Researcher: The target is General transcription factor II-I repeat domain-containing protein 2, from Chionoecetes opilio.

Target sequence: MASNVLSTLRERCQGVRYFSLALDESTDVKDTAQLVIFFRGVTDNLDVVEEFLQLVPLKGTTTGADVLCAVLKCVDEMGLDLAKLSAVTTDGAPAMVGSTKGFASLLTKHCRDLGHQQDIVRFHCIVH

Starting nanobody: QVQLVESGGGLVQAGGSLRLSCAASGRTSTILAMGWFRQAPGKEREFVAAISWSDGSTYYADSVKGRFTISRDNAKNTVYLQMNSLKPEDTAVYYCAASFQIGDDGLKEETVRYWGQGTQVTVSS

The two are predicted to dock like this:
Amino acid sequence: MASNVLSTLRERCQGVRYFSLALDESTDVKDTAQLVIFFRGVTDNLDVVEEFLQLVPLKGTTTGADVLCAVLKCVDEMGLDLAKLSAVTTDGAPAMVGSTKGFASLLTKHCRDLGHQQDIVRFHCIVH
Amino acid sequence: QVQLVESGGGLVQAGGSLRLSCAASGRTSTILAMGWFRQAPGKEREFVAAISWSDGSTYYADSVKGRFTISRDNAKNTVYLQMNSLKPEDTAVYYCAASFQIGDDGLKEETVRYWGQGTQVTVSS
Repeated sequence: MASNVLSTLRERCQGVRYFSLALDESTDVKDTAQLVIFFRGVTDNLDVVEEFLQLVPLKGTTTGADVLCAVLKCVDEMGLDLAKLSAVTTDGAPAMVGSTKGFASLLTKHCRDLGHQQDIVRFHCIVH
Repeated sequence: QVQLVESGGGLVQAGGSLRLSCAASGRTSTILAMGWFRQAPGKEREFVAAISWSDGSTYYADSVKGRFTISRDNAKNTVYLQMNSLKPEDTAVYYCAASFQIGDDGLKEETVRYWGQGTQVTVSS
């Protein structure tokens, strides 16, 4: 049952030319912090794919490296091509936007170290 | 998905040398680190060595420092473990590991995403 849902989601998301990820921290009914990962991609036909990918439980001392690990795990499980990643949207928390150890900075460095030529556009939500 | 294939295990006399290889194939772009663990009969699997895929930093268990060297070939998506001055205590199944993270002490077993099937190393006295 769950594997059929995941494989359908993977097919829709893998079919895009470029994609972005949006990360948001939320709290469930038990006051447990969770990382929400959203996907938005555009196909060659200009169709938009928007999907909720994962909800990742967070520990109270979550670092930018922990967020990077969660995102890379999600990308791996979805079979996505990091070369197609064009943008990330995060909240303004230090773990997300810190200049050297924040998630967005670590992800950008990782993609550059792989030889990807394009810079990832970084956004963060002011409301947070 | 990522597949890891080890090679280079075998039988060697104490004091000898052996070189292990691990080739990664598939969607490797998410891998931040690769390395080696080993498991001797009746013991828990333990960290041996790791290399960061991004900057090439290397990490070693204390028991192998100065004797083992980990290296990588990015063009072939392969890591190597050169094992010198082997001791009977090094006898174990050696497993290649790939992870989405690497810490100040190398890899932790619980963070490993992909494992190889293992290659036997036997050091005879």

Modeller: All structures and effects on binding discussed here are computed predictions, not laboratory measurements.

Researcher: With each chain numbered sequentially, the first candidate is F100L/Q101E in the binder's CDR3 loop. F100 rests against the target's helical L72, K73 and D76, and Q101 against its C69. What happens?

Modeller: It ranks far lower, so the starting sequence remains the working design. No reliable bound arrangement emerges. Losing the aromatic ring or adding a negative charge could be responsible; this pair cannot separate them.

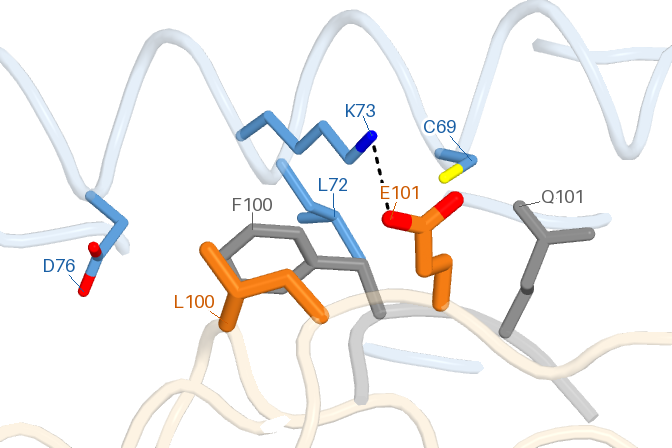
F100L/Q101E near target C69, L72, K73 and D76, with old side chains gray, new ones orange and target residues blue. The close-ups each come from a single predicted structure, whose polar contacts are dashed; the description keeps to bonds found in a majority of the models.

Researcher: What about T30G/Y114N? T30 in CDR1 sits against target L72, V75 and D76, while Y114 in CDR3 touches D76 and hydrogen-bonds to it.

Modeller: The predicted effect is strongly negative, and the binder has no convincing placement. Both changes shrink side chains around target D76, plausibly removing support, and glycine may also loosen CDR1.

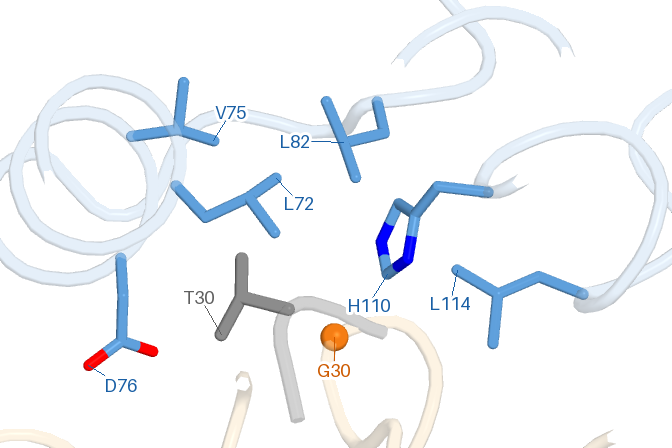
T30G with target L72, V75, D76, L82, H110 and L114.

Researcher: T30Q/S54Y replaces that same threonine, along with S54 in CDR2, which only grazes target K109 and D113. How does it fare?

Modeller: It ranks much lower, with no dependable complex to inspect. Glutamine may suit the threonine's largely nonpolar surroundings poorly, or tyrosine may crowd the edge of the interface.

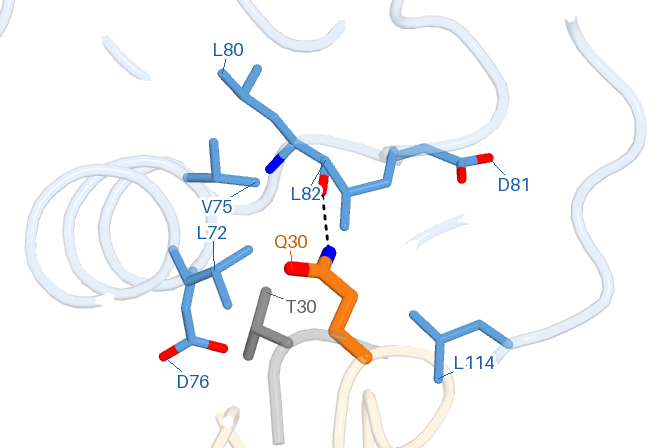
T30Q with nearby target residues, including L72, V75, D76 and L82.

Researcher: And F100L alone, replacing the ring that lies on target L72, K73 and D76?

Modeller: This change is enough for a large negative predicted effect, and the binding position becomes uncertain. Leucine is hydrophobic too, so the helix surface probably needs the breadth and flatness of a ring.

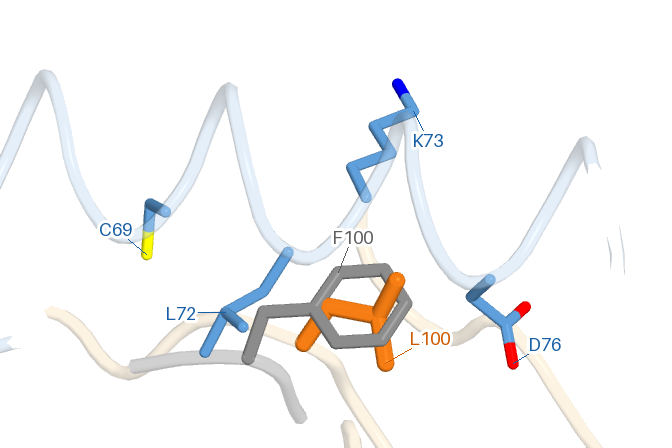
F100L beside target C69, L72, K73 and D76.

Researcher: Next is S29D/G103P. S29 in CDR1 touches target L82 and hydrogen-bonds through its backbone to H110. G103 in CDR3 has no consistent target contact.

Modeller: The candidate ranks higher and becomes the working design. D29 keeps those contacts, hydrogen-bonds to the target's L82 backbone and reaches L114, despite the like charge of D81 nearby. Binder Q101 loses its contact with C69. P103 makes no lasting contact but might stiffen the loop. Either change could account for the gain.

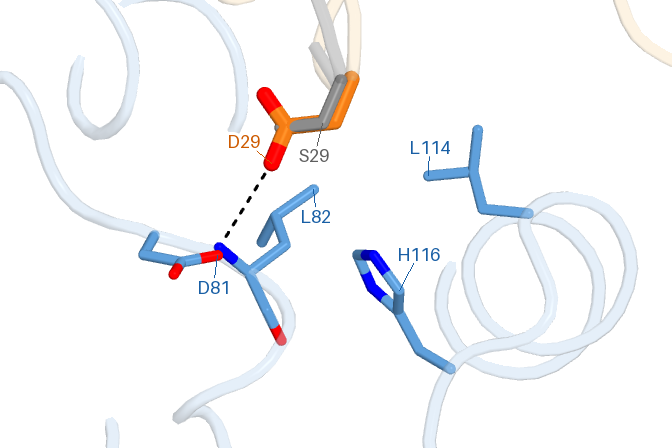
S29D near target D81, L82, L114 and H116.

Researcher: How about F100Y/R113Y in CDR3? F100 now also touches target C69, and R113 forms a salt bridge with target D76.

Modeller: The ranking is about level, so the working design stays. Y100 keeps the ring's packing and hydrogen-bonds to D76. Y113 trades the salt bridge for contacts with target K73 and E77, including a hydrogen bond to E77, while binder D29 loses its hold on L82. Keeping an aromatic ring at 100 probably explains why tyrosine is tolerated there.

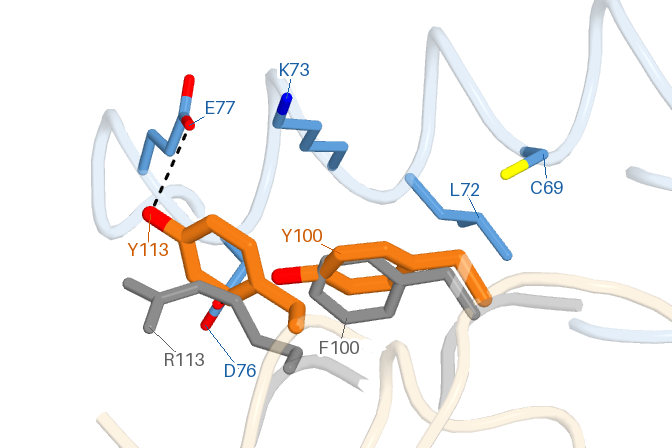
F100Y/R113Y with target C69, L72, K73, D76 and E77.

Researcher: L32E/R113F changes that arginine together with L32 in CDR1, which nestles against target L68, L72 and H110. What is predicted?

Modeller: A strongly negative effect, without a trustworthy bound structure. Burying a carboxylate beside leucines is a likely cost, because it must shed water, although the contribution of F113 is unknown.

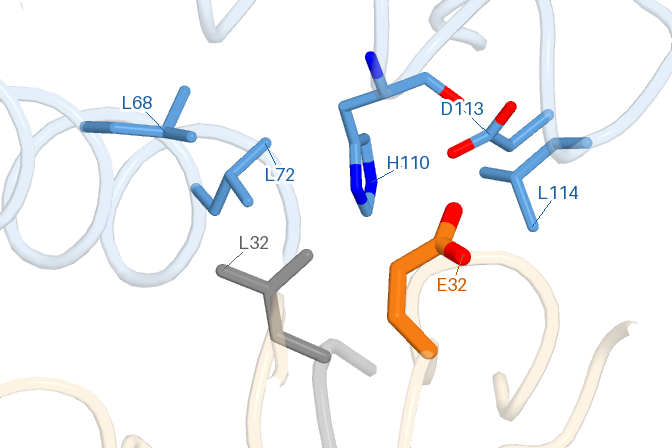
L32E among target L68, L72, H110, D113 and L114.

Researcher: What does L32I do against those same three target residues?

Modeller: Its predicted effect is positive, and it joins the working design. I32 touches target L72 and H110 but no longer L68, so the contacts alone do not explain the gain. Branching closer to the backbone may suit the loop's shape.

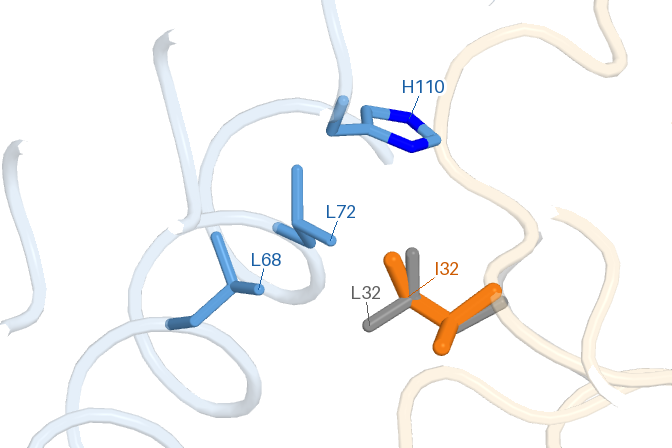
L32I beside target L68, L72 and H110.

Researcher: W53L replaces a CDR2 tryptophan with no regular target contact. Does it matter?

Modeller: The ranking hardly moves, and W53 stays. Leucine makes no regular contact either, suggesting that this position contributes little to the interface.

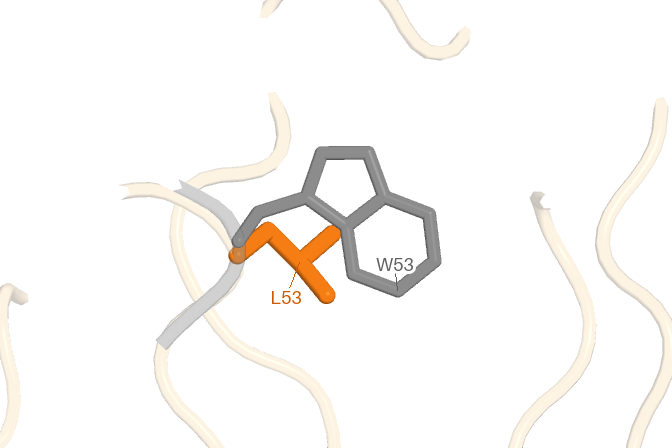
W53L, with no target residue close enough to be drawn.

Researcher: D29S restores the original serine. At this stage D29 lies near target D81, touches L82 and hydrogen-bonds with L82 and H110. What follows?

Modeller: The predicted effect is neutral, so D29 is retained. Serine keeps the L82 packing and the backbone bond to H110. It gives up the bond to L82 but avoids the like charge, and binder R27 regains a hydrogen bond to the target's G79 backbone. These effects may cancel. The result hints that G103P mattered earlier, though it does not test that directly.

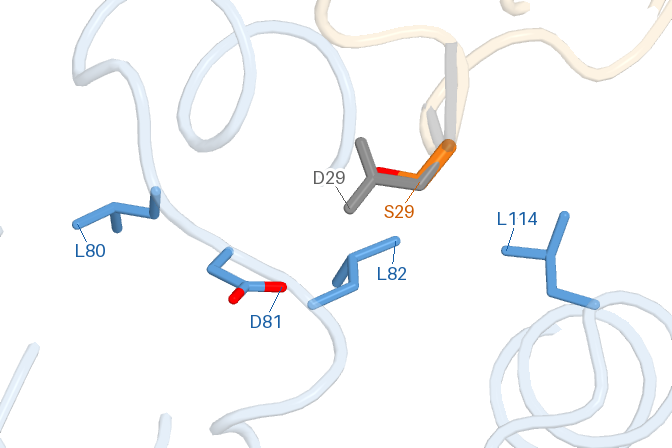
D29S near target L80, D81, L82 and L114.

Researcher: And I31V/I102L? I31 in CDR1 just brushes target H110, while I102 in CDR3 lies against target A65, L68 and L106.

Modeller: It ranks about the same, and neither change is kept. V31 still skims H110, and L102 retains only L106. The contacts with A65 and L68 appear dispensable here.

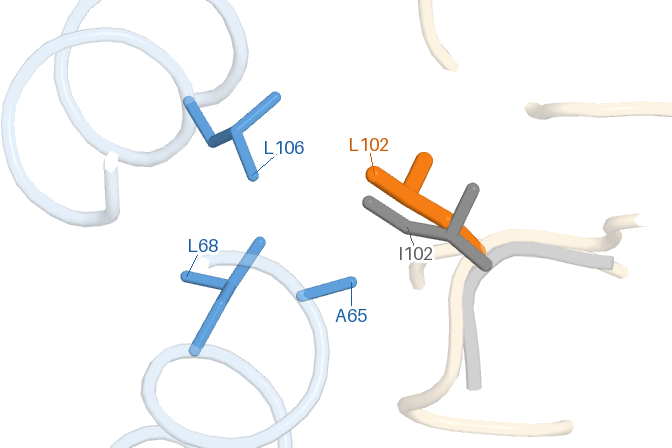
I102L with target A65, L68 and L106.

Researcher: What happens with I32P, where isoleucine meets target L72 and H110?

Modeller: There is little predicted difference, so I32 remains. Proline touches both residues, suggesting that another compact, nonpolar side chain can serve. Binder T30 gains a hydrogen bond to target D76 but leaves L72, binder S54 touches and hydrogen-bonds to target D113, and binder I102 loses target A65.

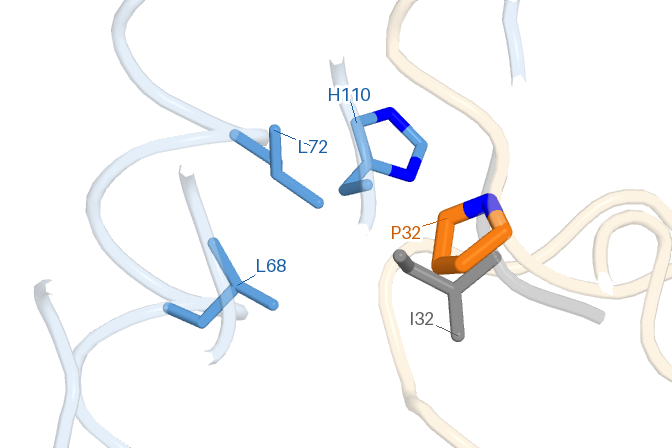
I32P beside target L68, L72 and H110.

Researcher: R113N replaces the arginine paired with target D76. How does that rank?

Modeller: Higher, making it the working design. N113 has only a glancing contact with target K73, and the salt bridge is gone. Elsewhere, binder R27 hydrogen-bonds to the target's G79 backbone, binder D29 touches target L114, and binder Q101 hydrogen-bonds to target D66. Removing the long side chain may let the loops settle better, and an exposed salt bridge often contributes little because water competes for both charges.

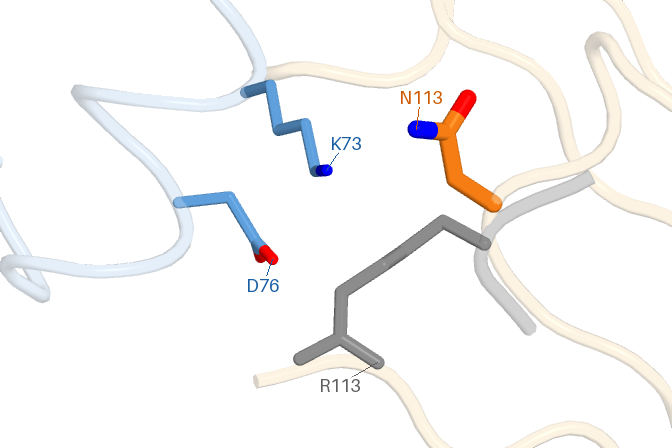
R113N near target K73 and D76.

Researcher: What about I32H, again at the position facing target L72 and H110?

Modeller: The predicted effect is sharply negative, so isoleucine stays. H32 touches target L68 and H110 and hydrogen-bonds to H110, but loses L72. Binder F100 and I102 also lose target C69 and A65, respectively. Leucine, isoleucine and proline all reach L72, so a polar bond seems a poor substitute for that nonpolar fit.

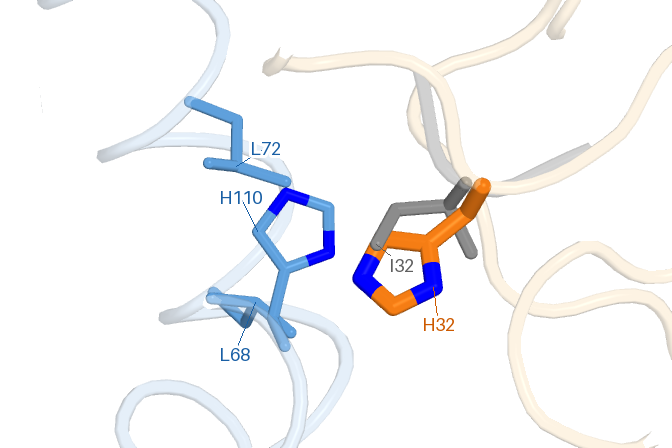
I32H with target L68, L72 and H110.

Researcher: F100I replaces the ring spanning target C69, L72, K73 and D76. What is the outcome?

Modeller: It ranks far lower and is not carried forward. The binder cannot be placed with confidence. As with leucine, an aliphatic side chain apparently cannot cover this surface as phenylalanine or tyrosine does.

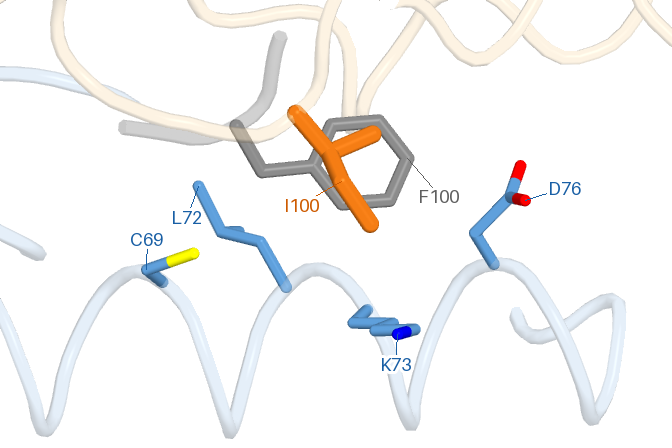
F100I beside target C69, L72, K73 and D76.

Researcher: Which design is best overall?

Modeller: The one carrying S29D/L32I/G103P/R113N. It ranks far higher than the start, and its interface is predicted with confidence.

Final sequence: QVQLVESGGGLVQAGGSLRLSCAASGRTDTIIAMGWFRQAPGKEREFVAAISWSDGSTYYADSVKGRFTISRDNAKNTVYLQMNSLKPEDTAVYYCAASFQIPDDGLKEETVNYWGQGTQVTVSS

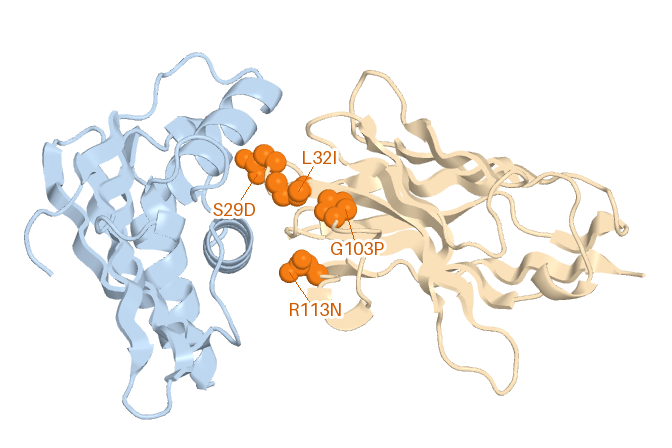
The whole final complex, with the target pale blue, the binder pale orange and side chains that differ from the start as orange spheres.

Researcher: What does this target want from a binder?

Modeller: The predictions favor close packing by CDR1 and CDR3 around the target's helical L72 and D76. On the binder, that means an aromatic ring at 100 and a compact, nonpolar residue at 32, where isoleucine outranks leucine and proline does about as well as isoleucine. They also favor keeping the small, branched T30 and the hydrogen-bonding Y114, though that evidence comes from paired changes.

Around this core, binder R27 and D29 meet the target's G79 to L82 stretch, with serine equally acceptable at 29. Binder Q101 offers target D66 a hydrogen bond, and a hydrophobic residue at 102 covers target L106. At binder position 113, short, neutral asparagine is favored over arginine and its salt bridge.

The predictions argue against aliphatic replacements at 100 and histidine at 32, and less directly against a negative charge at 32 or glycine or glutamine at 30.